The target is a DinB-like domain-containing protein from Chloroflexota, and the sequence used here may be just one domain of it. The binding site was mostly helical, combining charged residues with a nonpolar patch and a short stretch of loop.

Target sequence: MSRQEIVDTLRALPGEIEALVRDLDEEALRRRPAPDQWSIKEVCAHLRDSLEIDGERIRRMLEEDEPSISSYDQEALAREGNYQSVSMPLVLTALRAFSGGNAYVLEGLSEEQWQRGGRHEERGPISVGGYAEQQAEHVRAHLEQIRGLRPAPGR

Starting nanobody: EVQLVESGGGLVQPGGSLRLSCTTSTSLSRFYLLGWYRQAPGKQRELVASISRRGFTYYADSMKGRFTISRDNARNTVFLEMNNLTTEDTAVYYCNAISVGGSRGEEEYWGQGTQVTVSS

Co-folded model of the target and the binder:
């Protein structure tokens, strides 16, 4: 994935989420397809939190020499964050700030900055560019997940 | 009740600078996102800048390089430093805060606004 494709993916995310949820009521937003699977609301809240963490990690890779990047527990964040109770308008506000801010930072980086490294607890060595690509792939995967969670269209 | 009080607005000439302040009635650590919005007459309210609890900042495209958001946790205050102002920046500026969610979810708070007028 090119830098421009990564940037475009992050910039488009809030508008794509808004379009996917605008016509949904609270019941549709909160519906879990199975007890161990997230609702649309939970996926959106997860994206909000992951994008803030991604921005902080990229900043650390730009400012520190080979920082250590810890894994985080998504399920613990979801429980502590009460993801089924979030306000979708406020989640969208945060997504615009975090995803838009990440895109802005990435677009402005030099090639040297793009190649700066860190050490991921599970993946091992990773560059800013490699992390950014993973971020965009993660966003695309969750957008598809949300599309699959929407109620079937009426005829 | 959480209260946000803006100050620092006023009349300034084009090319001038202002610093807006927003003081909250509670610790800033209770908010995962703090920000400044503005609304010019006849226009929709628009984001100017935001700052997360982790210190990540975001600026609307038209504000890049001219505006700086910052926070002082000890004084429960968020700042917006505005430089190189133009008449296009004339608006009411509002402080916004989104609290960390509890069992009732997130809550959004707005200040009353402070007028910024850039004379032609």
């Amino acid at each position: 994935m090119s830098r421009q494709e990564i940037v475009d993916t992050l910039r488009a995310l809030p508008g794509e989420i808004e379009a996917l949820v605008r016509d949904l009521d609270e019941e549709a937003l909160r519906r879990r397809p199975a007890p161990d699977q997230w609702s649309i609301k939970e996926v959106c809240a997860h994206l909000r939190d992951s994008l803030e963490i991604d921005g902080e990690r990229i900043r650390r890779m730009l400012e520190e020499d080979e920082p250590s990047i810890s894994s985080y527990d998504q399920e613990a964040l979801a429980r502590e964050g009460n993801y089924q109770s979030v306000s979708m308008p406020l989640v969208l506000t945060a997504l615009r700030a975090f995803s838009g801010g990440n895109a802005y930072v990435l677009e402005g980086l030099s090639e040297e900055q793009w190649q700066r490294g860190g050490r991921h607890e599970e993946r091992g060595p990773i560059s800013v560019g490699g992390y950014a690509e993973q971020q965009a792939e993660h966003v695309r995967a969750h957008l598809e997940q949300i599309r699959g969670l929407r109620p079937a269209p009426g005829r | 009740e959480v209260q946000l009080v803006e100050s620092g607005g006023g009349l300034v000439q084009p090319g001038g600078s202002l610093r807006l302040s927003c003081t909250t009635s509670t610790s800033l650590s209770r908010f995962y996102l703090l920000g400044w919005y503005r609304q010019a007459p006849g226009k929709q309210r628009e984001l100017v800048a935001s700052i997360s609890r982790r210190g990540f900042t975001y600026y609307a495209d038209s504000m890049k390089g001219r505006f700086t958001i910052s926070r002082d946790n000890a004084r429960n205050t968020v700042f917006l430093e505005m430089n190189n102002l133009t008449t296009e920046d004339t608006a009411v500026y509002y402080c916004n805060a989104i609290s960390v969610g509890g069992s009732r979810g997130e809550e959004e708070y707005w200040g009353q606004g402070t007028q910024v007028t850039v004379s032609s």

All structures and binding effects here were predicted from computer models, and none was measured. Residues are numbered sequentially along each chain, without an antibody numbering scheme.

At the start, the nanobody's CDR1 touched target R48 and the patch around A94 and F98. CDR2 met target E52, E56 and the helix around G100, while CDR3 reached R48, L90 and the loop from N82 to S87. Each mutant was compared with its parent, the best design up to that point. Replacements always refer to the nanobody.

Y32W with G105N: a much worse binder, by prediction. Y32 in CDR1 had leaned on target R48 and hydrogen-bonded to it, while G105 in CDR3 only grazed target S85. The mutant could not be placed reliably on the target. Tryptophan is bulkier and lacks tyrosine's hydroxyl, and asparagine restricts the backbone more than glycine, so either could have been responsible.

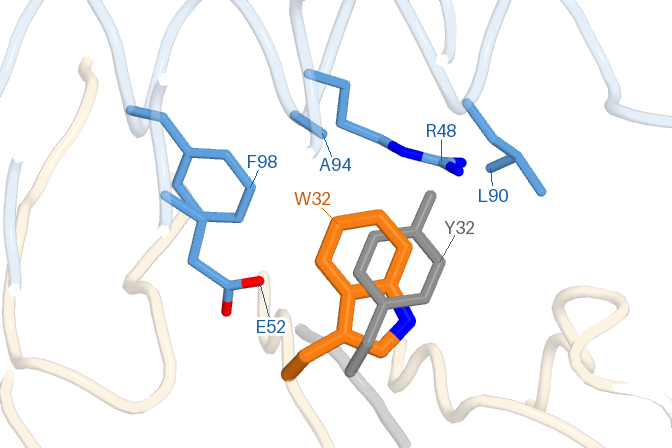
Y32W near target R48, E52, L90, A94 and F98, with the old side chain gray, the new one orange and target residues blue. Throughout, dashed lines are the polar contacts of just the one model drawn; only those that persist from model to model count as bonds in the text.

R54S and E106F came next, and the result was predicted to bind far more loosely than the parent. R54 in CDR2 had formed salt bridges with target E52 and E56, and E106 in CDR3 had formed one with target R48. No convincing complex emerged, plausibly because charge pairing was removed from both loops at once.

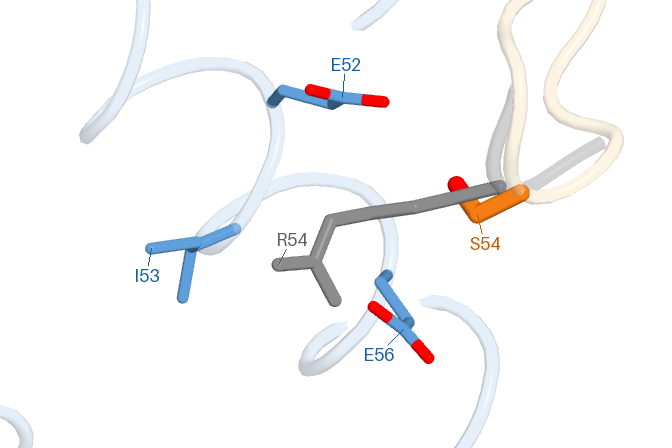
R54S near target E52, I53 and E56, overlaid on the parent's pose.

With S52M and Y58L, both in CDR2, predicted affinity fell sharply. The small S52 had hydrogen-bonded to target E52 beside F98, and the ring of Y58 had rested on target A97, G100 and G101. The model found no dependable arrangement. Methionine cannot replace the hydroxyl's bond, and leucine may cover such a flat stretch of helix poorly.

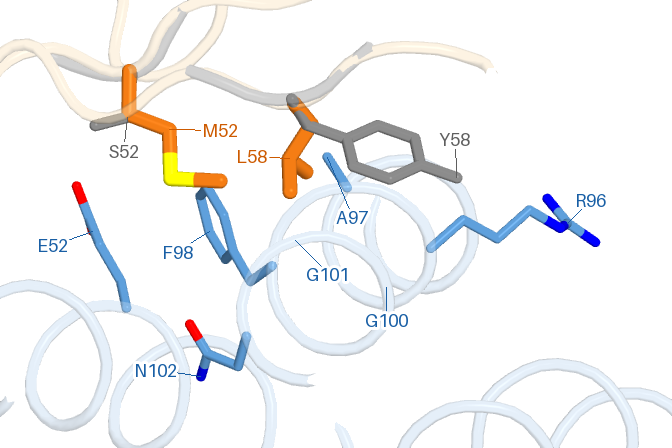
Y58L and S52M near target E52, A97, F98, G100 and G101, overlaid on the parent's pose.

For G101P and G102T in CDR3, predicted binding went up. Nanobody G101 had made no lasting contact, but proline sat against target V86 and took over the backbone hydrogen bond to target N82 from position 102. T102 only brushed the surface. Nearby, S103 gained a backbone bond to target S85, and E106 settled against target S87 and L90. Replacing the glycines may have steadied the loop in a shape that fit. This mutant became the parent.

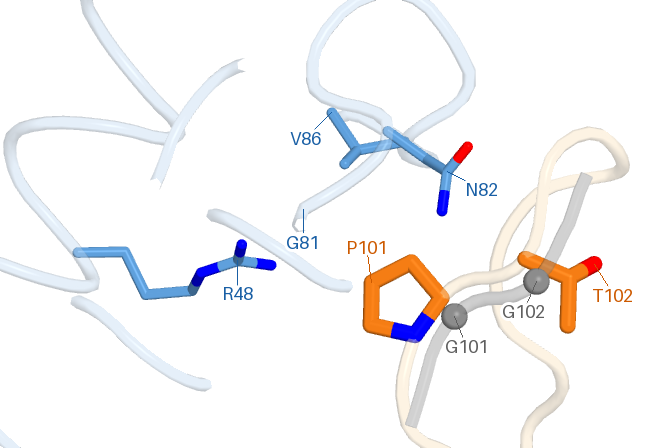
G101P and G102T near target R48, G81, N82 and V86.

F56Y with I98R: a far poorer predicted binder. In this parent, F56 in CDR2 only skimmed target G55 and E56, while I98 in CDR3 lay against target L90 and T93. The mutant's placement was uncertain. A charged arginine probably suited the leucine surface badly, though the added hydroxyl at 56 could also have hurt.

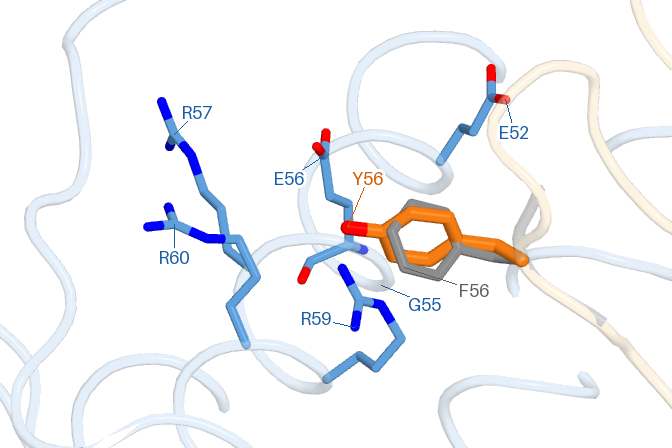
F56Y near target E52, G55, E56 and R59, overlaid on the parent's pose.

The next mutant carried S52R and P101G, and was expected to bind much less tightly. It gave up the serine that bonded to target E52 and the proline that touched target V86, and no trustworthy complex was found. Arginine might seem a natural partner for E52, but it may be too long for the space beside target F98.

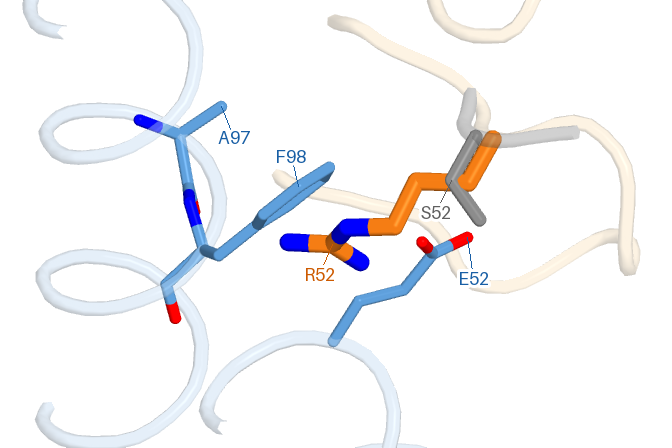
S52R near target E52, A97 and F98, overlaid on the parent's pose.

When F56Y was paired with P101G, computed affinity dropped steeply. Again there was no reliable structure to inspect. F56 had offered little contact, whereas P101 had held target N82 and V86, making a loosened CDR3 a reasonable suspect. Neither replacement was tested alone, however.

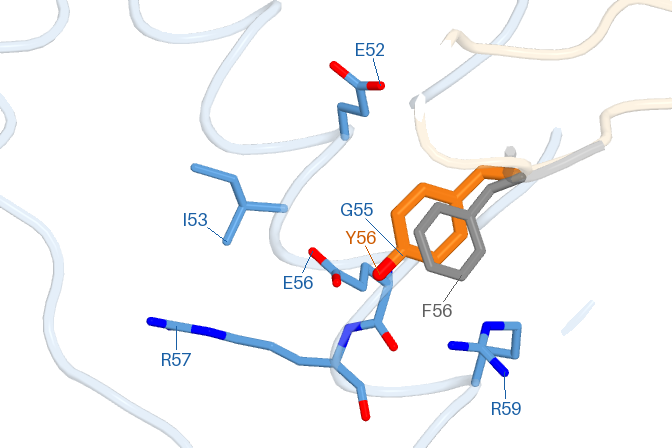
F56Y near target E52, I53, G55, E56 and R59, overlaid on the parent's pose.

For L33I and S103R, predicted binding went far down. L33 in CDR1 had nestled against target A94 and F98, and S103 had bonded through its backbone to target N82 and S85. The mutant had no well-defined position on the target. Isoleucine branches closer to the backbone than leucine and may have fit the patch less well, but this pair could not separate that from the arginine's effect.

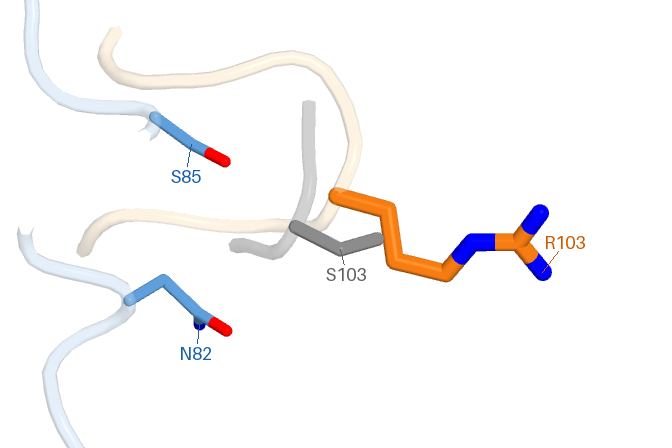
S103R near target N82 and S85.

R54L with S103R: a considerably worse binder in the model. L54 still touched target E52 and E56, but lost the salt bridge to E56 and the backbone bond to E52. R103 kept the bond to target S85, while both it and P101 lost theirs to N82. Setting a greasy side chain against acidic residues was a likely cost.

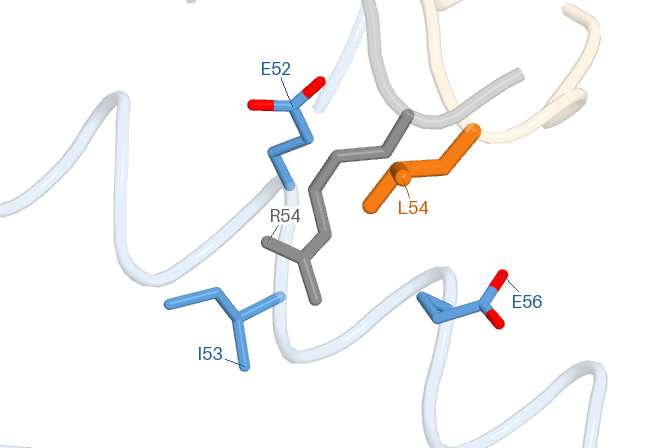
R54L near target E52, I53 and E56.

F56V was then evaluated with S103R, giving a far tighter predicted binder than the parent. Where phenylalanine had made only glancing contact, valine tucked against target E52, G55 and F98, and nanobody R53 gained a backbone bond to E52. R103 bonded to target S85 but not N82, and Y32 lost contacts with target E52 and F98. A compact side chain may have let CDR2 seat better. Since S103R had also appeared in much poorer mutants, valine was the likelier contributor, though it was never isolated. Both replacements were carried forward.

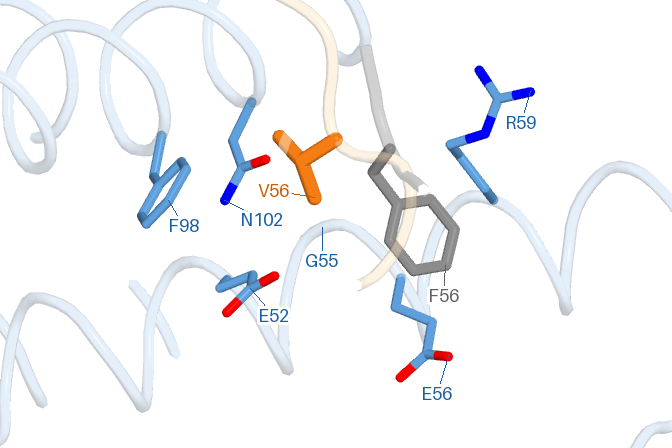
F56V near target E52, G55, E56 and F98.

With T102M and G105I, predicted affinity held about steady. Both CDR3 positions had been at the fringe of the interface. M102 made no persistent contact, and I105 grazed target S85 as glycine had. R103 lost its bond to target S85 while Y32 gained one to target R48. The extra nonpolar bulk apparently found little to cover, and the parent stayed.

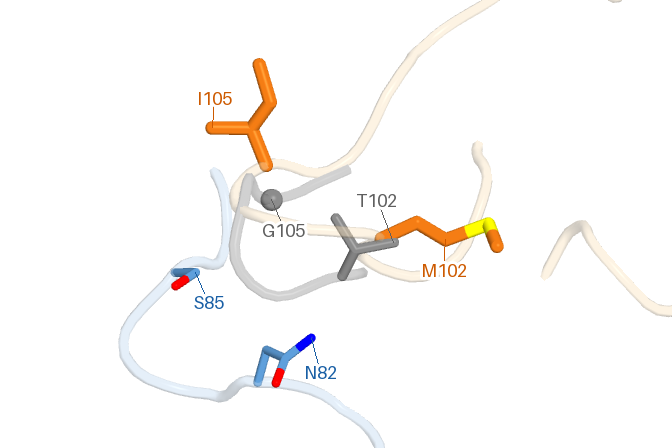
T102M and G105I near target N82 and S85.

For S52D and Y58F, computed binding went down heavily. D52 still touched target F98 but lost the hydrogen bond to target E52, and the backbone bonds from R53 and R54 to E52 went too. F58 slipped off target A97 and G100, barely reaching R96. Repulsion between the aspartate and E52 is a plausible cause, although the missing tyrosine hydroxyl may also have mattered.

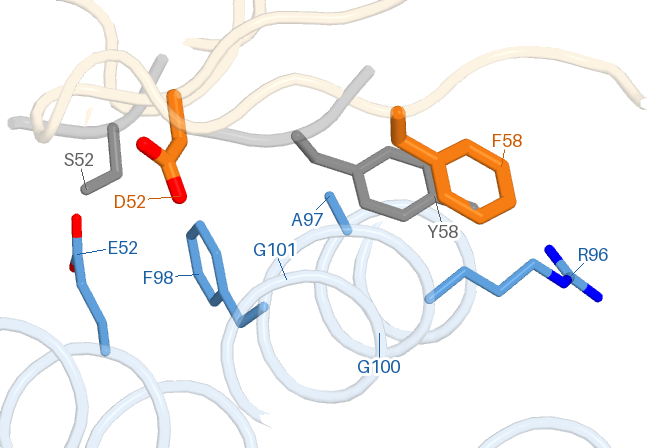
Y58F and S52D near target E52, R96, A97, F98 and G100.

V56A with Y58Q: a much weaker predicted binder. Alanine lost valine's contacts with target E52, G55 and F98, and R53 lost its backbone bond to E52. Q58 touched target A97 and G101 and bonded to the backbone of R96. That new bond apparently could not make up for a smaller side chain at 56 and the loss of the ring at 58.

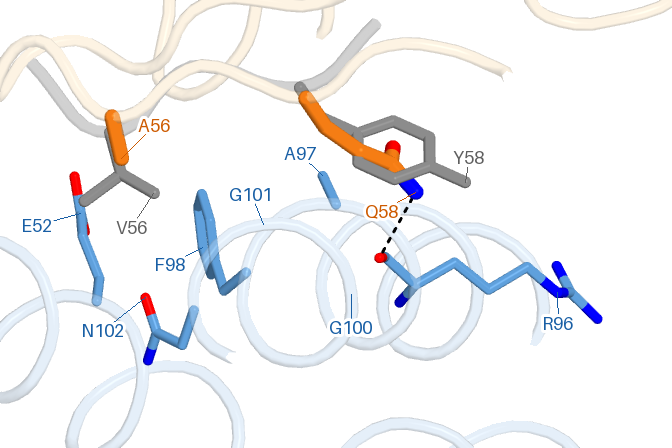
Y58Q and V56A near target E52, R96, A97, F98 and G101.

P101F and T102I followed, and the mutant was predicted to bind more loosely than the parent. F101 made no stable contact, giving up proline's hold on target N82 and V86. I102 picked up the backbone bond to N82 and touched target E80, but R103 lost its bond to target S85. Proline's value may therefore lie in shaping the loop, which a larger nonpolar group would not reproduce.

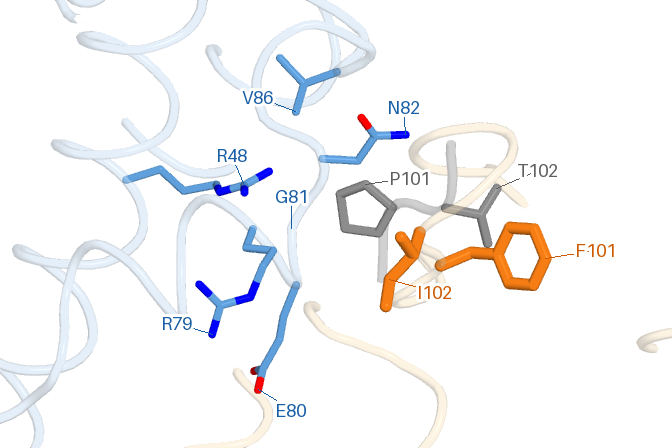
P101F and T102I near target E80, G81, N82 and V86.

With R53H and T102R, modelled affinity fell. H53 in CDR2 kept the backbone bond to target E52. R102, unlike threonine, bonded through its backbone to target N82, while P101 shifted from target N82 and V86 toward G81. These changes do not clearly explain the decline, and either replacement could have caused it.

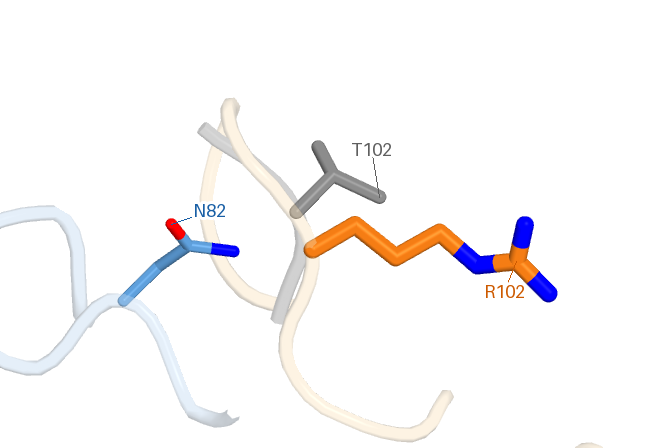
T102R near target N82.

For L33V and Y58A, predicted binding went down a long way. L33 had covered target A94 and F98, and Y58 had covered target A97 and G100. Shortening both probably removed too much contact with that helix, and the mutant could not be positioned with confidence.

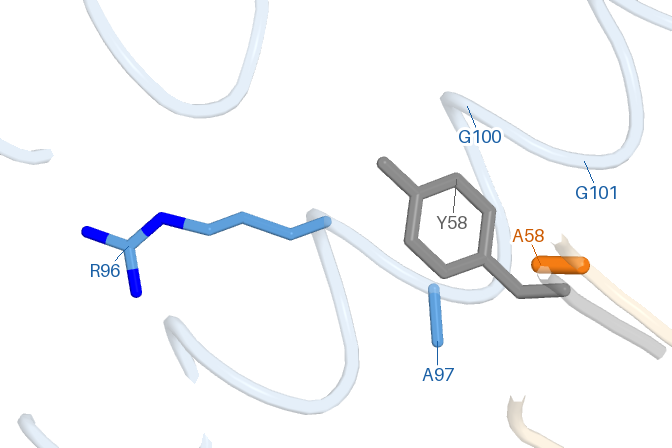
Y58A near target R96, A97, G100 and G101.

T102G with R103N: essentially no change in predicted binding. G102 made a backbone bond to target N82, while N103 lost the one to target S85 and only skimmed the loop. P101 traded its contact with target V86 for G81. Arginine at 103 thus seemed dispensable, at least alongside this glycine. The parent was kept.

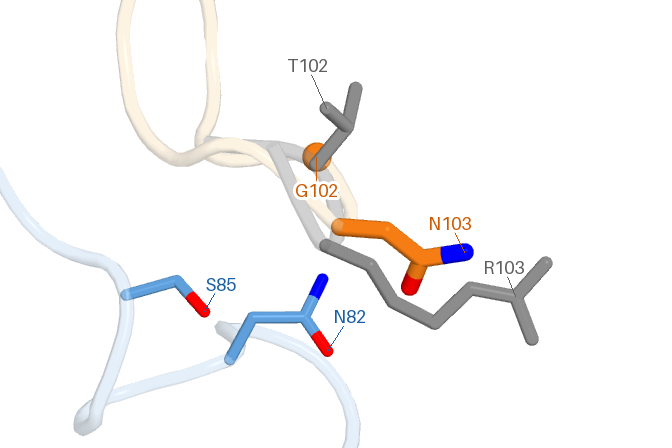
R103N and T102G near target N82 and S85.

I98G and E108D, both in CDR3, gave a binder predicted to be far looser than the parent. Both original residues had rested on target L90. D108 still reached it, but G98 made no lasting contact. Losing the isoleucine's nonpolar surface is the more obvious explanation, though the shorter acid may have contributed.

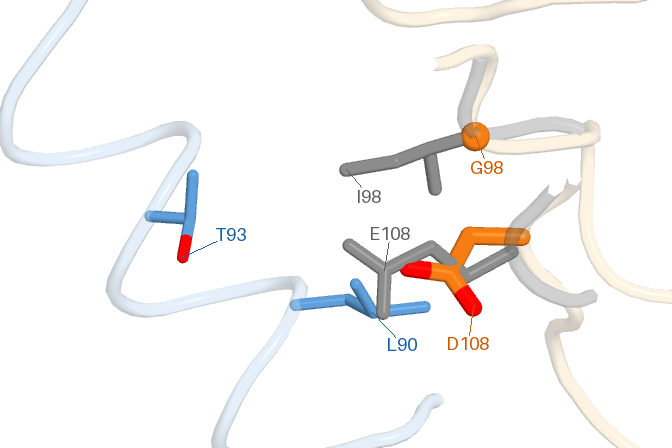
E108D and I98G near target L90 and T93.

The best design overall combined F56V, G101P, G102T and S103R. It was predicted to bind far better than the starting nanobody, with a confidently modelled interface.

Final nanobody: EVQLVESGGGLVQPGGSLRLSCTTSTSLSRFYLLGWYRQAPGKQRELVASISRRGVTYYADSMKGRFTISRDNARNTVFLEMNNLTTEDTAVYYCNAISVPTRRGEEEYWGQGTQVTVSS

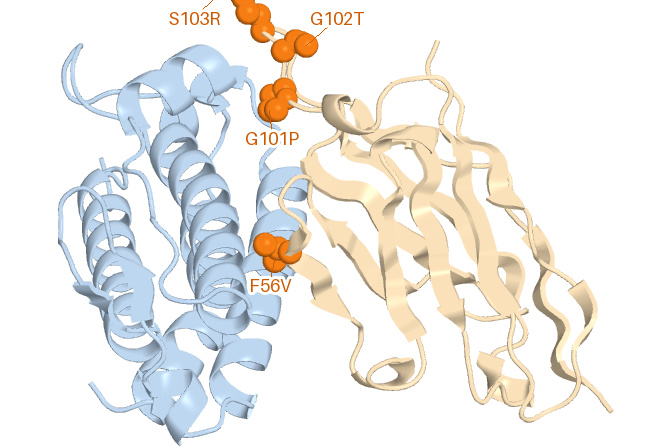
The final complex, with the target pale blue, the nanobody pale orange and the side chains that differ from the start as orange spheres.

Since every replacement came paired with another, preferences at single positions remain inferences. In CDR2, the predictions favor a small, neutral hydrogen-bonding serine at 52 for target E52, and arginine at 54 for target E56. They favor a compact nonpolar valine at 56, against target G55 and F98, and tyrosine at 58, over target A97 and G100. In CDR1, they favor Y32 beside target R48 and leucine at 33 on target A94 and F98.

In CDR3, the models favor isoleucine at 98 and the neighboring E108 against target L90, proline at 101 against the target's N82 and V86, and glutamate at 106 to pair with target R48. Positions 102, 103 and 105 looked more forgiving, with little sign that added bulk helps. The predictions argue against bulky or acidic residues at 52, uncharged residues at 54 and 106, an aromatic ring or alanine at 56, giving up the proline, and trimming the side chains at 33, 58 and 98 that cover the target's nonpolar surface.